# Mutating a nanobody against a bacterial glycogen-binding domain protein

The target was an AMP-activated protein kinase glycogen-binding domain-containing protein from Verrucomicrobiota, possibly just one domain of it.

Target sequence: MKWNRLRRKNMKTKGEKVYTSFELKAPSAEEVMVCGDFTEWESKARRLRRLKSGLWKATLKLPRGDHQYRFKVDGMWLNDPSCSGQIDNGLGGLNSIVTVE

Starting nanobody (VHH): EVQLVESGGGLVQTGGSLRLSCTASGSTFSDHSTGWYRQVPGTQYELVAGISKSGRTFYEDSVKGRFTISRDNAKNTLYLQMNSLKPEDTGMYYCAGNFAPGGGQSWGQGTQVTVSS

A model of the two together, with the target as the first chain:
């Protein structure tokens, strides 16, 4: 985990995969999924695990670069509230953006 | 084409109640995951409450116990009963649902809720 901060100015290997954590506080939810370009959206969506605190978490190995995603909370879409980057998805909503460094 | 029309917003005092309604044309609420989002200008949309096609409900922690989502399949109408309103509940409320394949959403134009102290 400590090498997830290997970001430098002139990174050349954007295809290198790095462990990336996705977290959402949703103690009332029964199911939380992350759907993104890295899961082929809904087809391989990843289920998060609920911790005792009500925090939902998953760790995925992603290529370096920008990735778009949304959480699906009990069937409803939600952008990552901890993430300021968003882009119009052309489907009536927004995707969150994470930069994997 | 799905169209959603919200109503029931307005100005209310702290501790008051409002009931939001959303009627749909072009599709049915009972066949889709649908719900209510809210936005304070300059912030991200919050998912306030949702209801799955099987009837399972979800509530944001800050509204749980005060807000109730429901639907009337005969009237094709989605409701949000909002009780014990607080100033922090102020925002534009949108009815929305996953009516389109591929994760597409349809949204209404919104109805303003303003809670004064």
């Amino acid at each position: 985990m400590k090498w997830n901060r290997l970001r430098r100015k002139n990174m050349k290997t954007k295809g290198e995969k790095v462990y990336t954590s996705f977290e959402l506080k949703a103690p009332s939810a029964e199911e939380v999924m992350v759907c993104g370009d890295f899961t082929e959206w809904e087809s391989k969506a990843r289920r998060l695990r609920r911790l005792k605190s009500g925090l939902w978490k998953a760790t995925l190995k992603l290529p370096r670069g920008d990735h778009q995603y949304r959480f699906k909370v009990d069937g409803m879409w939600l952008n990552d509230p901890s993430c300021s980057g968003q882009i119009d998805n052309g489907l009536g909503g927004l995707n969150s953006i994470v930069t994997v460094e | 084409e799905v169209q959603l029309v919200e109503s029931g917003g307005g100005l209310v005092q702290t501790g008051g109640s409002l009931r939001l309604s959303c009627t749909a044309s072009g599709s049915t609420f009972s066949d889709h995951s649908t719900g209510w989002y809210r936005q304070v200008p300059g912030t991200q949309y919050e998912l306030v409450a949702g209801i799955s096609k099987s009837g399972r409900t979800f509530y944001e922690d800050s509204v749980k116990g005060r807000f109730t989502i429901s639907r009337d399949n005969a009237k094709n109408t989605l409701y949000l009963q909002m009780n014990s309103l607080k100033p922090e509940d102020t925002g534009m409320y949108y009815c929305a649902g996953n009516f389109a394949p591929g994760g597409g959403q349809s949204w209404g134009q919104g109805t303003q809720v303003t809670v004064s102290s």

Numbering is sequential along each chain, with no antibody scheme. The site spanned target strand residues Arg70, Val73, Met76 and Trp77 and nearby loops bearing Glu30, Asp74 and Leu91. All structures and binding outcomes here were computed, not measured.

Each candidate was made from, and compared with, the parent sequence, meaning the best design so far.

## S33G/G102W

The S33G/G102W candidate was predicted to bind more loosely than the parent sequence. Binder Ser33 in CDR1 had only grazed target Gly75 and Met76, and binder Gly102 in CDR3 had brushed target Glu42 and Leu91. No reliable pose emerged, so a lack of room for tryptophan was only a possibility.

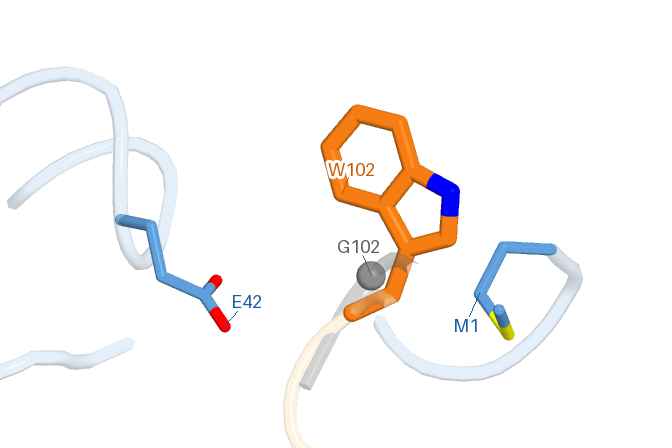
G102W is shown near target Met1 and Glu42, with the old residue gray, the new one orange and the target's residues blue. The close-ups each come from a single predicted structure, whose polar contacts are dashed; some don't hold up in repeat predictions, and the text doesn't count them.

## R56K/F58D/N98E

With R56K/F58D/N98E, affinity was expected to fall sharply. In CDR2, binder Arg56 had formed salt bridges with target Glu30 and Asp74, while Phe58 lay against target Ala29 and Val73. Binder Asn98 in CDR3 had hydrogen-bonded to the target's Gly75 backbone. The candidate could not be placed confidently, but added carboxylates plausibly suited this acidic patch poorly.

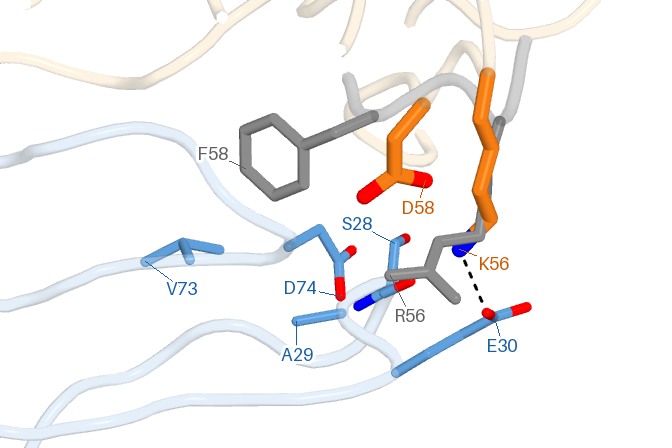
F58D and R56K are shown with target Ala29, Glu30, Val73 and Asp74.

## G50R/G104S

The modelled effect of G50R/G104S was a much looser hold. Binder Gly50 in CDR2 had skimmed target Met76, and binder Gly104 in CDR3 had skimmed target Leu91. The glycines may have left necessary space, though no dependable pose was available to check this.

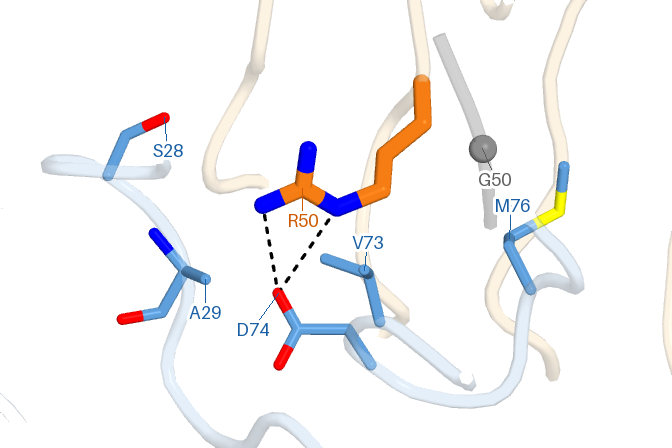
G50R is shown near target Val73, Asp74 and Met76.

## N98T/G103D

The predicted grip of the N98T/G103D candidate loosened. Binder Thr98 lost the hydrogen bond to target Gly75. Binder Gly103 had bonded through its backbone to target Arg70 and Trp77, whereas aspartate pressed against target Trp77 and Glu42. Lost bonds and neighboring negative charges could both have contributed.

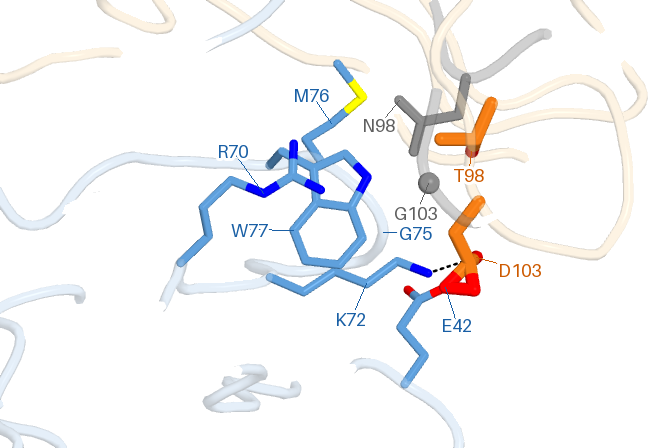
G103D and N98T are shown with target Glu42, Arg70, Gly75 and Trp77.

## G35F/R56H/F58I

G35F/R56H/F58I was computed to bind far more loosely than the parent sequence. It added bulk at binder position 35, near target Met76, and replaced both the salt-bridging arginine and the aromatic ring beside target Val73. Without a trustworthy pose, the cause stayed open.

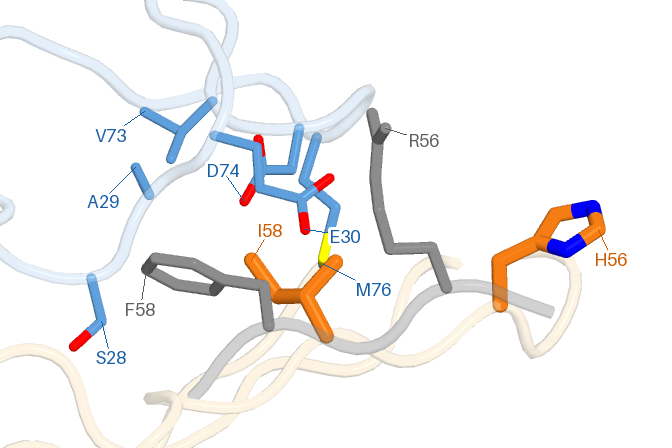
F58I and R56H are shown with target Ala29, Glu30, Val73 and Asp74.

## S33I/R56K

With S33I/R56K, predicted affinity dropped steeply. Isoleucine enlarged a binder residue close to target Gly75 and Met76. Lysine kept the charge of binder Arg56 but lacked its broad guanidinium group, which may have mattered for pairing with target Glu30 and Asp74. This complex also could not be modelled reliably.

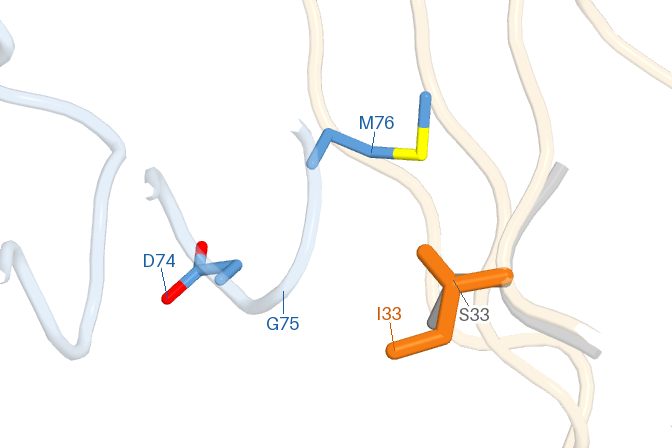
S33I is shown beside target Asp74, Gly75 and Met76.

## A100K/G103P

The modelled effect of A100K/G103P was a tighter hold, and it became the parent sequence. Binder Ala100 had made no lasting contact, but lysine reached target Leu91. Binder Pro103 kept the backbone bond to target Arg70, lost that to Trp77, and nestled against target Trp41, Trp77 and Leu91. Proline's rigid ring and lysine's long carbon chain probably suited this nonpolar surface.

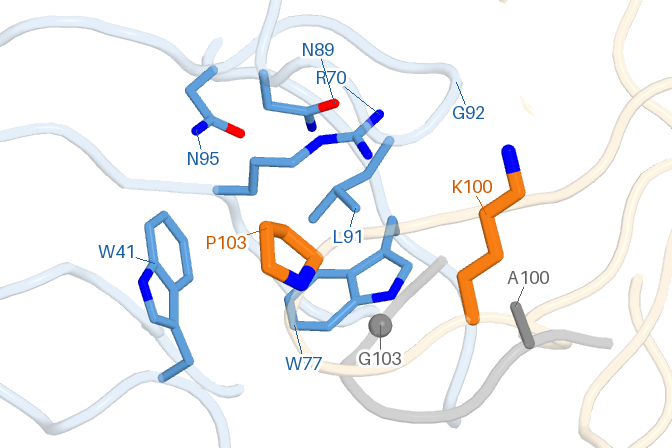
G103P and A100K are shown with target Trp41, Arg70, Trp77 and Leu91.

## K100S/P103S/Q105E

The computed grip of K100S/P103S/Q105E loosened greatly. The serines gave up the packing around target Leu91. Binder Glu105 formed a salt bridge with target Arg70 but lacked glutamine's backbone bond to target Leu91. The pose shifted, and despite some new contacts, binder Tyr37 lost its packing against target Met76. The salt bridge apparently could not compensate.

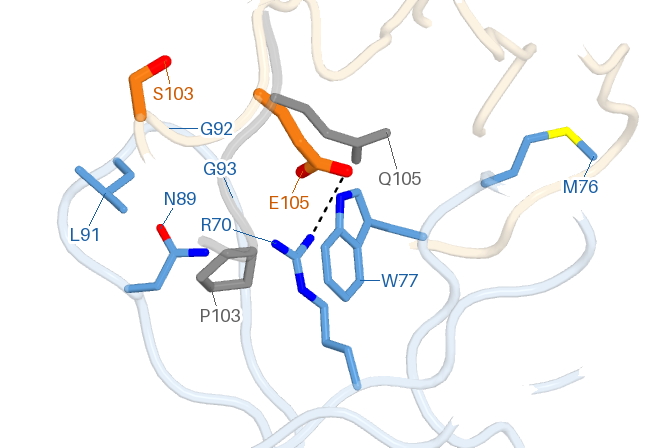
Q105E and P103S are shown with target Arg70, Trp77 and Leu91.

## T34S/S52R

T34S/S52R was predicted to bind more tightly than the parent sequence, and both mutations were carried forward. Binder position 34 only grazed target Met76 before and after. Binder Ser52 in CDR2 had no stable partner, whereas arginine formed salt bridges with target Glu31 and Asp74 and bonded to the latter's backbone. Charge pairing was a likely explanation, although neither mutation was tried alone.

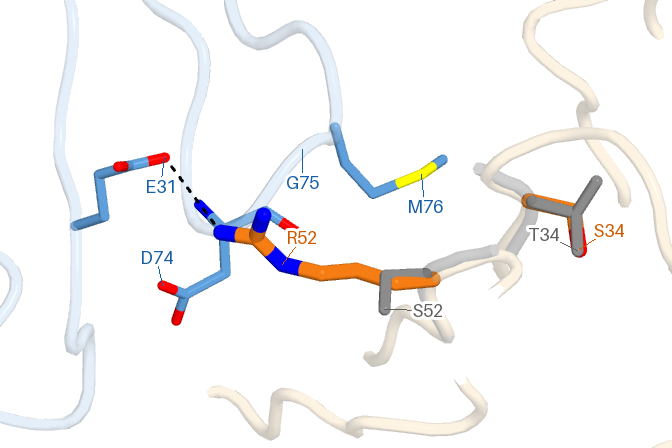
S52R and T34S are shown with target Glu31, Asp74 and Met76.

## R52Y/G102H

With R52Y/G102H, affinity was expected to decrease substantially. Tyrosine removed the binder charge paired with target Glu31 and Asp74. Histidine replaced binder Gly102, whose backbone by then bonded to target Glu42. Losing either charge or flexibility might have hurt, but no convincing pose was found.

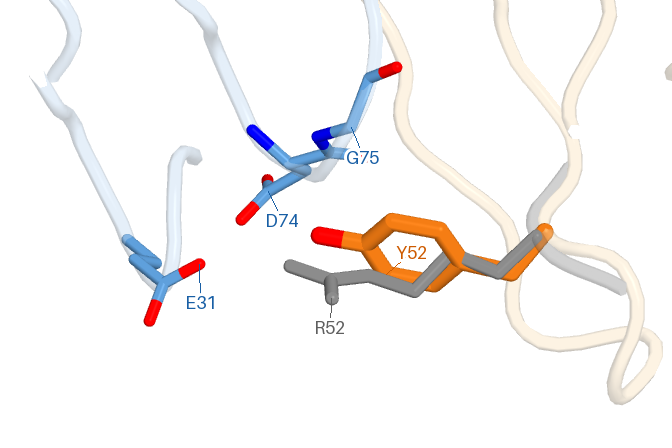
R52Y is shown beside target Glu31, Asp74 and Gly75.

## F58L/A96K

F58L/A96K left the modelled hold much looser. Binder Phe58 had covered target Ser28, Ala29, Val73 and Asp74, but the smaller leucine no longer reached Ser28 or Ala29. Binder Leu47 also lost contact with target Val73. Binder position 96 stayed marginal to target Met76, so the contacts revealed little about lysine's role.

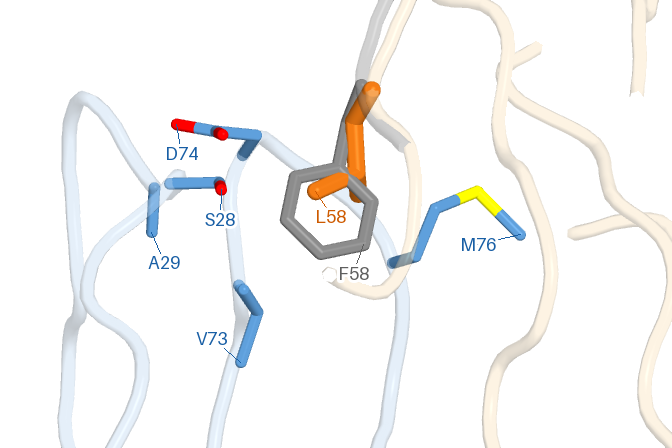
F58L is shown with target Ser28, Ala29, Val73 and Asp74.

## H32Y/S33P/F58H

The predicted grip of H32Y/S33P/F58H tightened, making it the parent sequence. Binder His58 rested against target Ala29 and Asp74 and hydrogen-bonded to the latter, while binder Arg52 lost its bond to that residue's backbone. A polar ring plausibly suited this acidic edge. Binder Tyr32 and Pro33 added no contacts, though they may have helped by shaping CDR1.

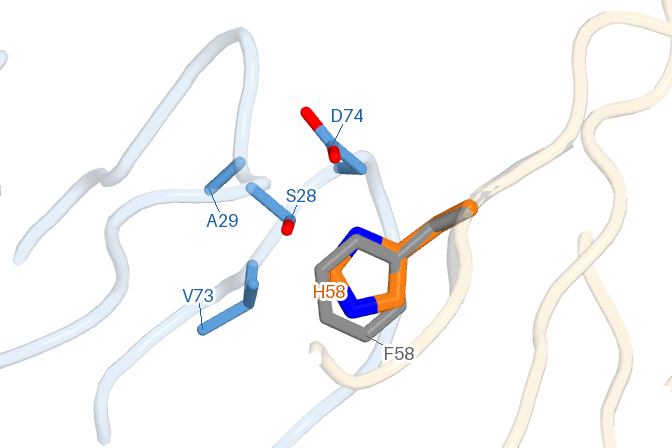
F58H is shown with target Ser28, Ala29, Val73 and Asp74.

## G50N/R52V/K100G

G50N/R52V/K100G was computed to bind far more weakly than the parent sequence. Binder Asn50 gained a bond to the target's Asp74 backbone and packing against Met76. However, binder Val52 lost the salt bridge to target Glu31, Gly100 left target Leu91, and His58 lost its bond to target Asp74. These losses seemingly outweighed the gains.

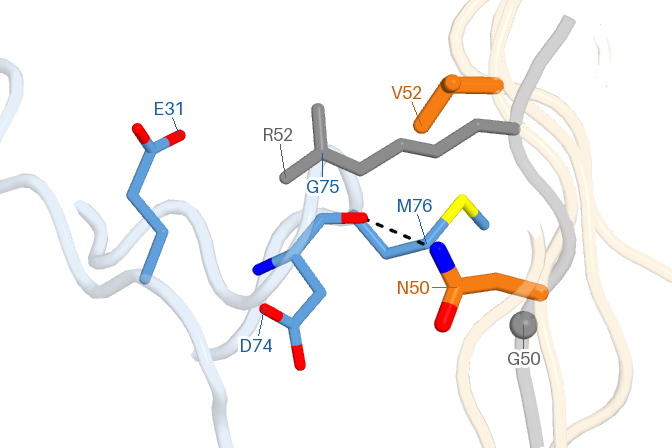
R52V and G50N are shown with target Glu31, Asp74 and Met76.

## G50Q/R52S/R56S

With G50Q/R52S/R56S, predicted affinity fell heavily. The serines removed the binder arginines paired with target Glu31 and Glu30, and glutamine added bulk near target Met76. Lost charge pairing was a reasonable inference, though the pose was uncertain.

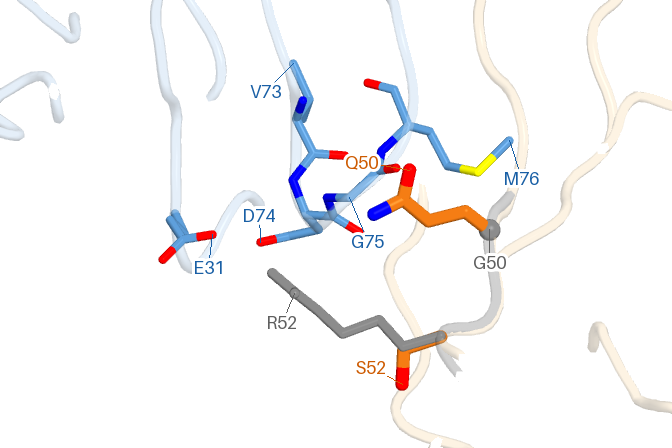
R52S and G50Q are shown near target Glu31, Asp74 and Met76, with the candidate laid onto the parent's pose.

## R52A/N98D

The modelled effect of R52A/N98D was a far weaker hold. Binder Ala52 could not form a salt bridge with target Glu31. At binder position 98, the hydrogen bond moved from the backbone of target Gly75 to that of Trp77. Binder Pro33 settled against target Met76, but framework residues Tyr37 and Leu47 lost their packing there, suggesting a wider disturbance.

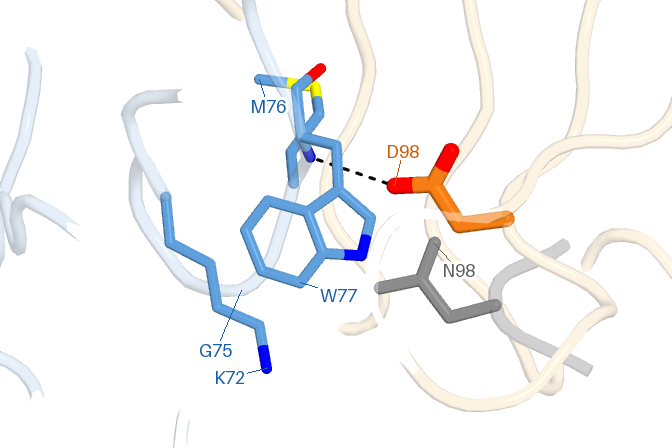
N98D is shown with target Lys72, Gly75, Met76 and Trp77.

## R56S/G102L/G104I

The computed grip of R56S/G102L/G104I slackened greatly. Binder Ser56 lost the salt bridge to target Glu30, and binder Leu102 lacked glycine's backbone bonds to target Glu42 and Trp77. Binder Ile104 met target Leu91, but binder Arg52 lost its bridge to target Glu31. Extra nonpolar contact appeared a poor substitute for these polar links.

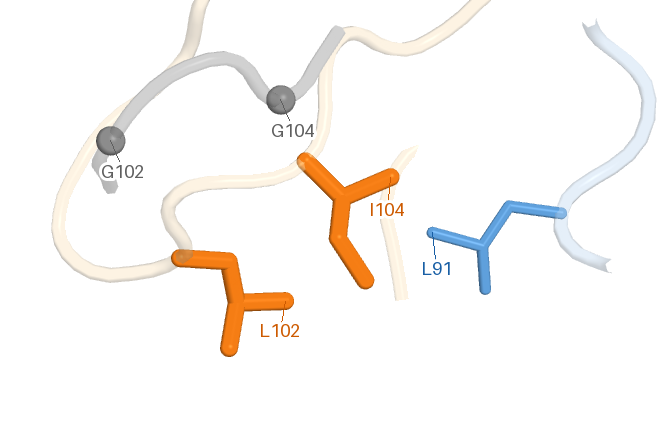
G102L and G104I are shown near target Leu91, with the parent laid onto the candidate's pose.

## The final design

The best design was the H32Y/S33P/F58H candidate, which carried H32Y/S33P/T34S/S52R/F58H/A100K/G103P in all. It was predicted to bind far more tightly than the starting nanobody, with a confidently modelled interface.

Final sequence: EVQLVESGGGLVQTGGSLRLSCTASGSTFSDYPSGWYRQVPGTQYELVAGIRKSGRTHYEDSVKGRFTISRDNAKNTLYLQMNSLKPEDTGMYYCAGNFKPGPGQSWGQGTQVTVSS

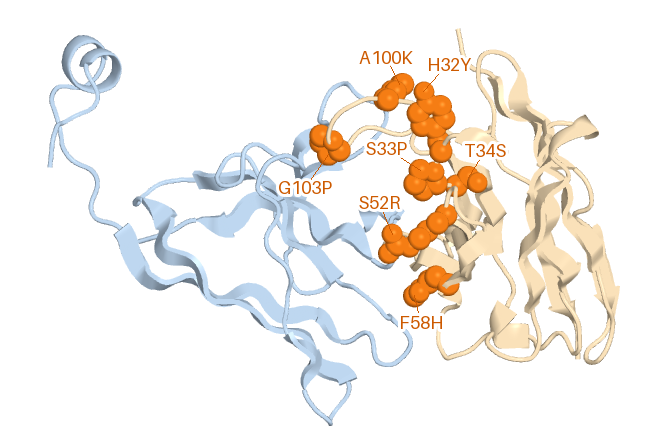
The whole final complex is shown with the target pale blue, the binder pale orange and side chains that differ from the start as orange spheres.

## What this target wants from a binder

At the target's acidic loops, the predictions favored arginines at binder positions 52 and 56, paired with target Glu31 and Glu30. Binder position 58 did best with an aromatic ring, with histidine also bonding to target Asp74.

Around target Trp41, Trp77 and Leu91, they favored packing by binder Pro103, Lys100 and Gln105, along with backbone hydrogen bonds from CDR3. Binder Tyr37 and Leu47 supplied nonpolar contact with target Met76, and binder Asn98 offered a neutral amide to target Gly75. Framework Asp61 and Trp107 bonded to target Ser28 and Gly92, respectively.

The predictions disfavored replacing either arginine, enlarging binder glycines 35, 50, 102 or 104, and placing acids at binder positions 58, 98, 103 or 105. Every candidate combined mutations, so each preference for a single position remained an inference.